Target, a tetratricopeptide repeat protein from Lysinibacillus: MLKNLEQLILSGNFKDAEALYHKIDFQQFHDQLISIAYDNSNILYYTFLHYLLIKEESVELHNLAFSLFVNALTPIEGAYHCALFHAERLVALTNEQDPETLEHLLFLSEVPDKLVSNEKALETCHKILALDPGNKYAKETFKKLAKKK

Starting minibinder: MSPRLRLFLEGSRRRMERHRRAGGDRVEDLMREAEELDREIREAAARGDRREVRYLVYRLMAVMAQIQYTIRNM

Every structure and binding outcome I describe was computed, and none was measured in an assay.

## Trial 1

In the R51D+Y58R+Q66S variant, the predicted interaction with the target was greatly weakened. On the binder's third helix, R51 had formed a salt bridge with target D132, Y58 had nestled against target E103, F107 and Y137, and Q66 had grazed target P112. The variant could not be placed reliably. I suspect arginine suited that partly aromatic patch poorly, but the mutations were not separated. The start remained the current lead.

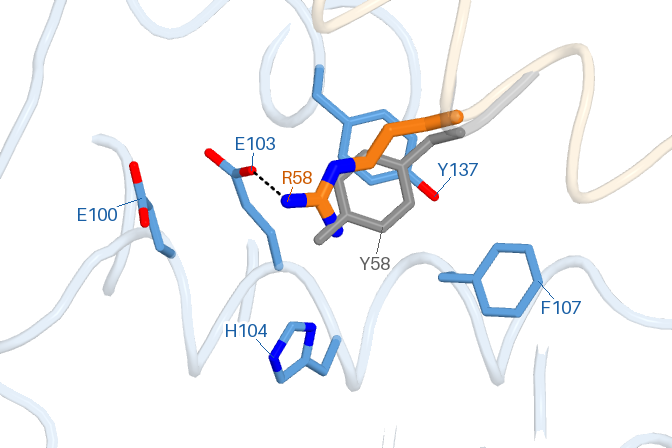
Y58R near target E103, H104, F107 and Y137, with the old side chain gray, the new one orange and target residues blue. Only one of the repeated predictions is pictured each time, with dashes for its possible hydrogen bonds; a bond that most other predictions lack is treated as absent in the text.

## Trial 2

I'd call G11L+Y58F a predicted loser for binding the target. Phenylalanine kept the ring's packing but lacked the hydroxyl to hydrogen-bond with target H104, and binder R54 lost its salt bridge to target E100. Position 11 made no lasting contact either way, so the missing hydroxyl seemed the likelier cause.

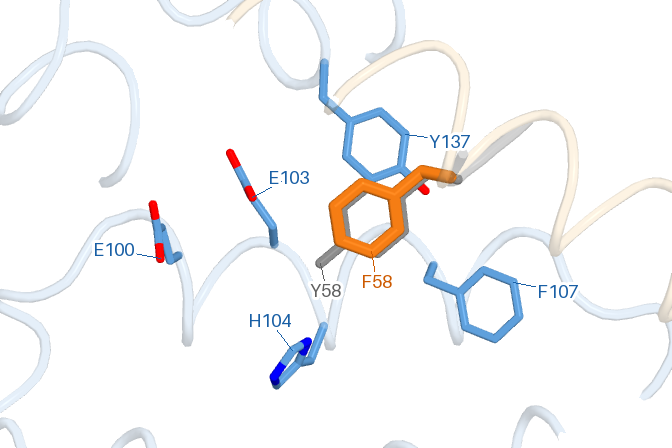
Y58F among target E100, E103, H104, F107 and Y137.

## Trial 3

With A62Q+M64Q+Q68L in place, the binder was predicted to fall far short of the current lead. A62 and M64 had only brushed the target, whereas Q68 had hydrogen-bonded to target T74, as a leucine side chain cannot. No dependable binding arrangement emerged to show which change mattered.

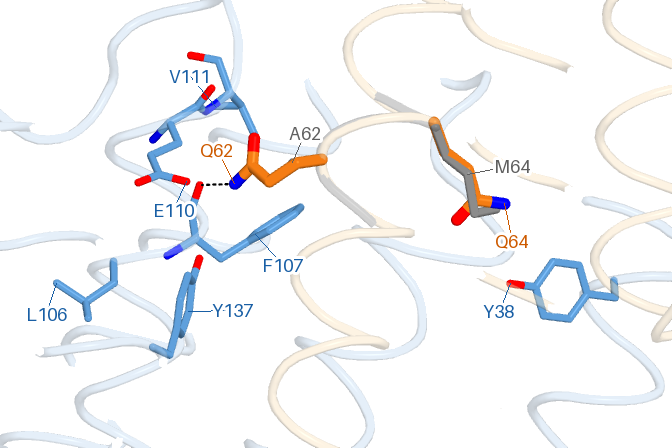
A62Q+M64Q near target Y38, F107 and E110.

## Trial 4

For Y69L, predicted affinity declined steeply from the current lead. The tyrosine had rested on target P112, and with leucine the binder's placement became uncertain. Aromatic rings stack well against proline, so I inferred that a shorter, branched side chain covered it poorly.

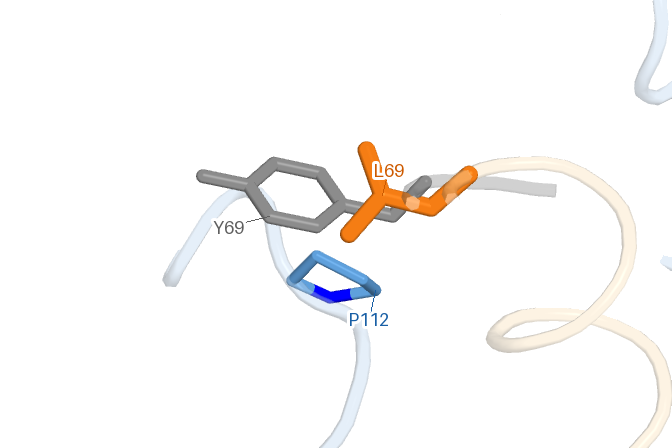
Y69L beside target P112.

## Trial 5

Variant E52M+R54Y+A65L was modelled as a severely compromised binder. It gave up the charges pairing E52 with target K136 and R54 with target E100 and E103. It also enlarged A65, which had sat against target Y80 and V111. Lost attraction or crowding could explain this, but there was no trustworthy complex to inspect.

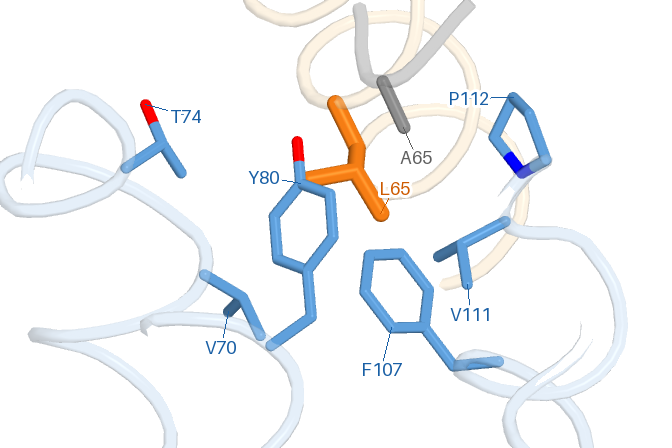
A65L near target V70, Y80, F107 and V111.

## Trial 6

In the R4L+F8S+M64E variant, the computed interaction was strengthened. The binder shifted on the target. On its first helix, R4 had leaned on target Y38, while L4 lay against target H30 and I34, its backbone hydrogen-bonding to D31. S8 made only glancing contact and E64 nothing steady, but binder R15 now reached target Y38, N71 and A72. The repositioning may have mattered more than any one side chain. This became the current lead.

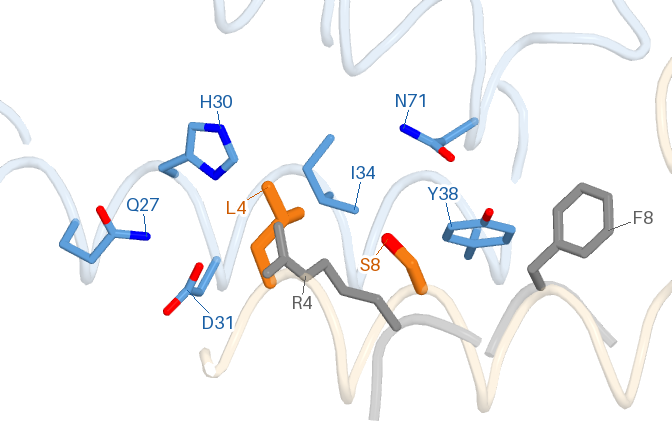
R4L+F8S near target H30, D31, I34 and Y38, with the old binder laid onto the new pose.

## Trial 7

I'd call G11L+Q66E a predicted winner. Leucine gave position 11 a hydrophobic side chain to press against target Y38, which glycine had hardly reached, and E66 settled more closely on target P112. G11L had found no steady partner in trial 2, so the intervening shift may have made it useful. Both mutations were carried forward.

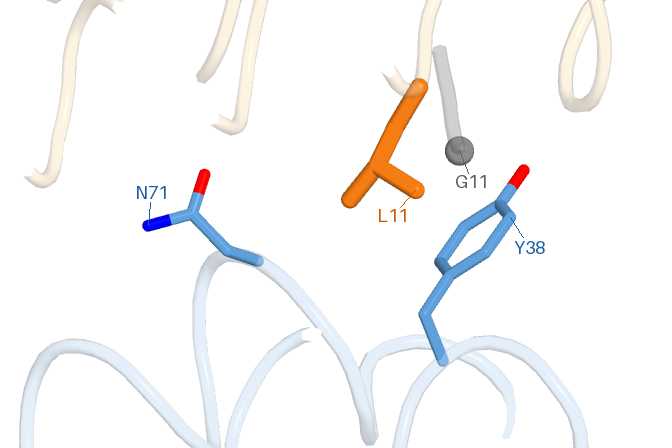
G11L near target Y38 and N71.

## Trial 8

With R18A+R51E in place, the binder was expected to underperform the current lead. Alanine lost R18's packing and hydrogen bond with target Y38, while E51 put a negative charge beside target D132, formerly a salt-bridge partner. This trial alone could not apportion the blame.

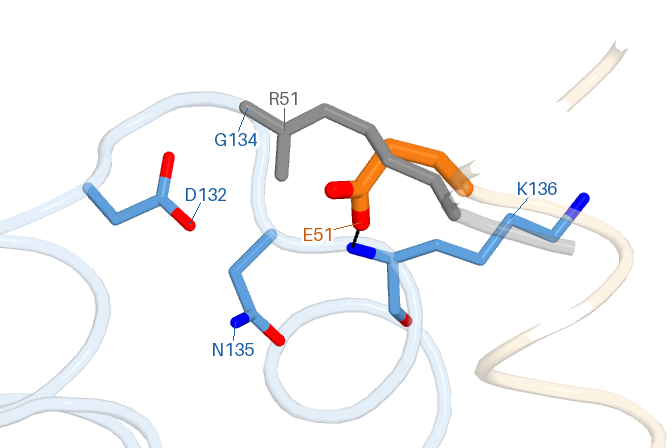
R51E near target D132, G134 and K136.

## Trial 9

For L4R+E52D+A62V, predicted affinity improved over the current lead. The restored arginine now hydrogen-bonded to target Q27 and H30 and paired with D31, a polar patch suited to its charged tip. D52 kept the salt bridge to target K136 and added packing, while valine extended position 62's contact from target F107 to E110. Any of them could have helped, and all were kept.

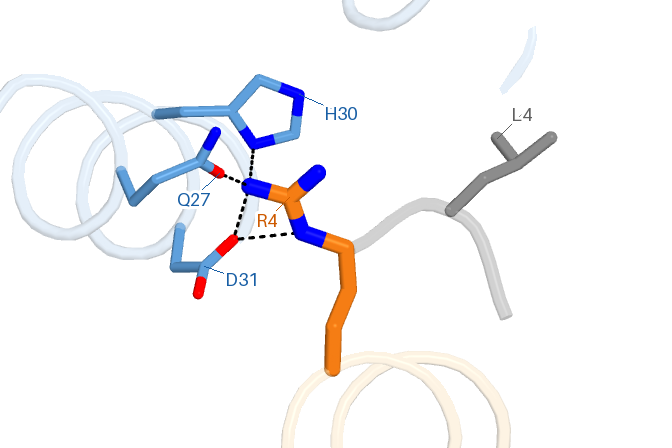
L4R near target Q27, H30 and D31, with the old binder laid onto the new pose.

## Trial 10

Variant R15H+A65T+E66D behaved as a much poorer binder in the predictions. Histidine bonded to target Y38 but lost arginine's links to target N71 and T74, and the shorter D66 scarcely reached target P112. T65 gained a hydrogen bond to target Y80, apparently too little to compensate.

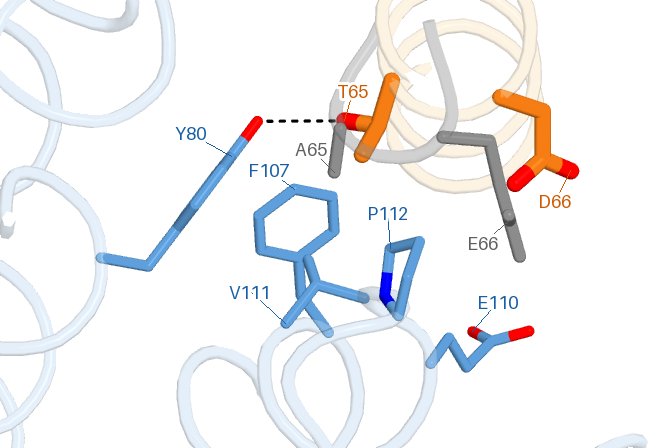
A65T+E66D near target Y80, V111 and P112.

## Trial 11

In the R14A+R51N+R72E variant, the modelled interaction was sharply weakened. Salt bridges from R14 to target D39 and from R51 to target D132 disappeared, as did R72's contact with target E77. A14 and N51 still touched the target, but stripping positive charge from several acidic neighborhoods at once was plausibly costly.

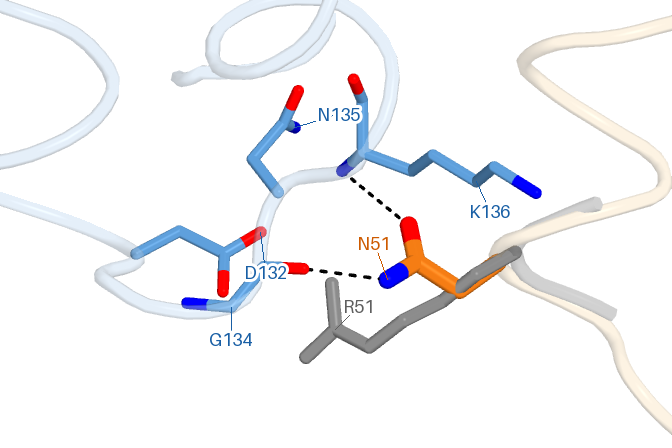
R51N near target D132, G134 and K136.

## Trial 12

I'd call E66V+Y69R a loser for predicted binding. Both new side chains still lay on target P112, and R69 added a salt bridge to target D113, but binder E64 lost its hold on target T74. The new charge pair may not have repaid the loss of that contact or of the ring.

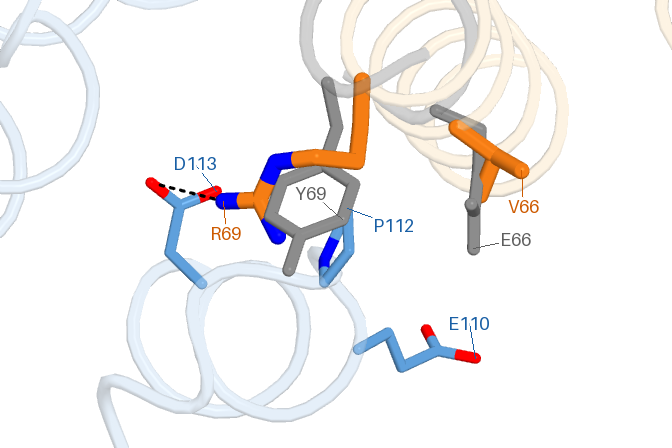
E66V+Y69R near target E110, P112 and D113.

## Trial 13

With R15T+Y55V+Q68L in place, the binder was predicted to trail the current lead. T15 lost the hydrogen bonds to target N71 and T74, V55 no longer reached target E140, and L68 let go of target P75. Each replacement was shorter, suggesting that reach mattered.

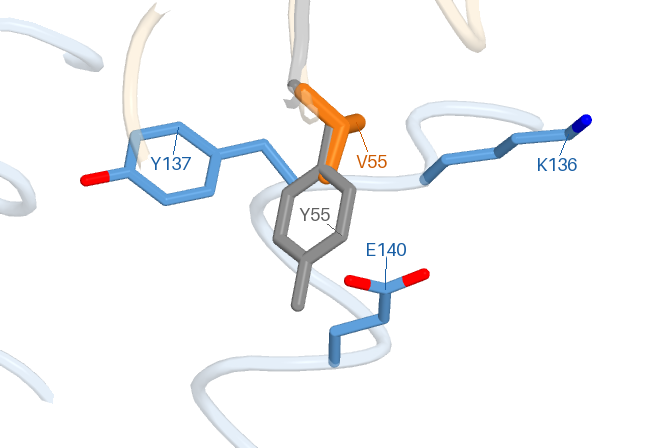
Y55V beside target K136, Y137 and E140.

## Trial 14

For R51E alone, computed affinity showed no real departure from the current lead. Glutamate again traded the salt bridge with target D132 for a like-charge approach, while hydrogen-bonding to the backbone of target K136. That bridge thus looked dispensable, which cautioned against blaming position 51 for earlier losses. The current lead kept R51.

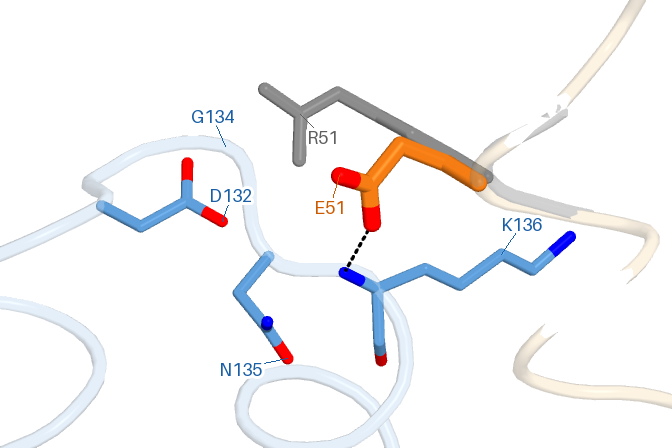
R51E beside target D132, G134, N135 and K136.

## Trial 15

Variant R18M was modelled as an improved binder. Arginine had hydrogen-bonded to the backbone of target Y38, yet methionine made no persistent contact, so its own contacts did not explain the gain. Binder R15 picked up target P75 and binder R72 bonded to the backbone of target T74, hinting at an indirect effect. M18 joined the current lead.

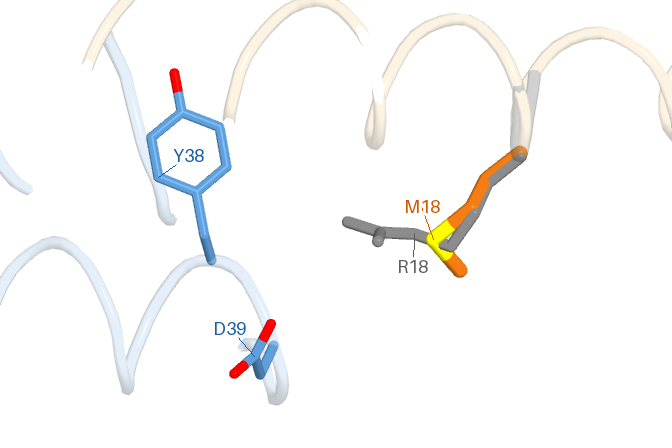
R18M near target Y38 and D39.

## Trial 16

In the R15I+Y55E variant, the predicted interaction was far weaker. Isoleucine abandoned R15's network with target Y38, A72, T74 and P75, and binder R4 slipped from target Q27 and H30. E55 retained tyrosine's neighbors but brought a possibly unwelcome negative charge to target E140.

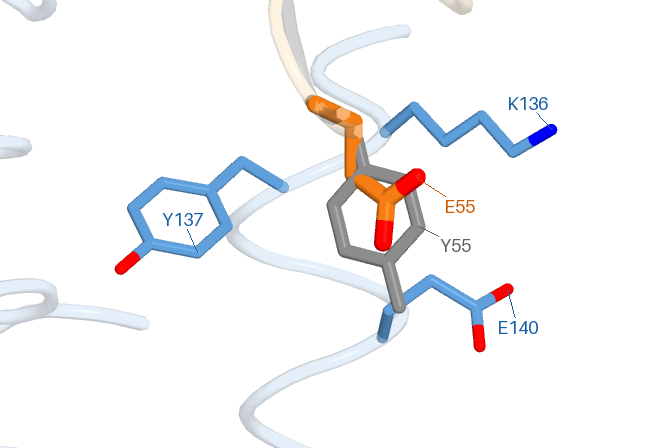
Y55E beside target K136, Y137 and E140.

## Trial 17

I'd call R4Q+V62Y a heavy loser for predicted binding. Neutral glutamine lost the salt bridge to target D31 and the hydrogen bonds to target Q27 and H30. Tyrosine touched target E110 and V111 but left F107, perhaps being too bulky for valine's spot. Neither mutation was kept.

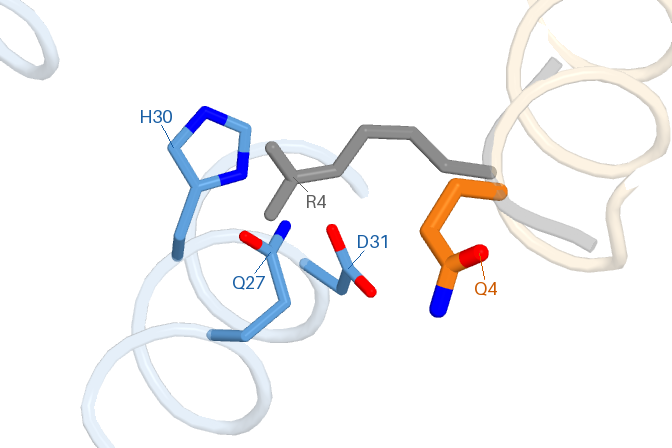
R4Q near target Q27, H30 and D31.

## What the predictions favor

The best design came from trial 15 and was predicted to bind far better than the start, with a confidently modelled interface. It carried F8S+G11L+R18M+E52D+A62V+M64E+Q66E.

Its sequence: MSPRLRLSLELSRRRMEMHRRAGGDRVEDLMREAEELDREIREAAARGDRRDVRYLVYRLMVVEAEIQYTIRNM

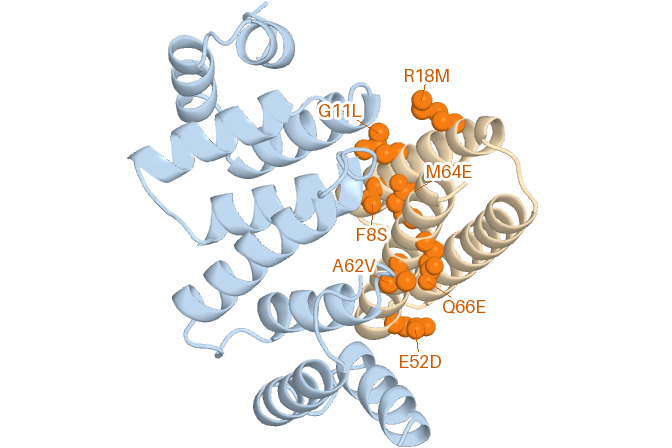
The whole final complex, with the target pale blue, the binder pale orange and side chains that differ from the start as orange spheres.

On the binder's third helix, the predictions favored tyrosines: Y55 against target K136, Y137 and E140, Y58 against target F107 with a hydrogen bond to H104, and Y69 on target P112. Between them, hydrophobic M61 and compact V62 and A65 covered target V70, Y80, F107 and V111. Binder D52 and R54 met opposite charges, while polar E64, Q68 and R72 hydrogen-bonded around target T74.

On the first helix, they favored leucine at 11 against target Y38, and long arginines at 4, 14 and 15 reaching target D31, D39 and T74, respectively. Methionine was preferred to arginine at 18, and over on the third helix, position 51 tolerated charge reversal.

Most of these preferences came from combined mutations, so the firmest warning was against leucine at 69. More tentatively, the predictions argued against shortening R15, replacing Y55 or Y58, putting bulky residues at 62 or 65, and removing several interface arginines together.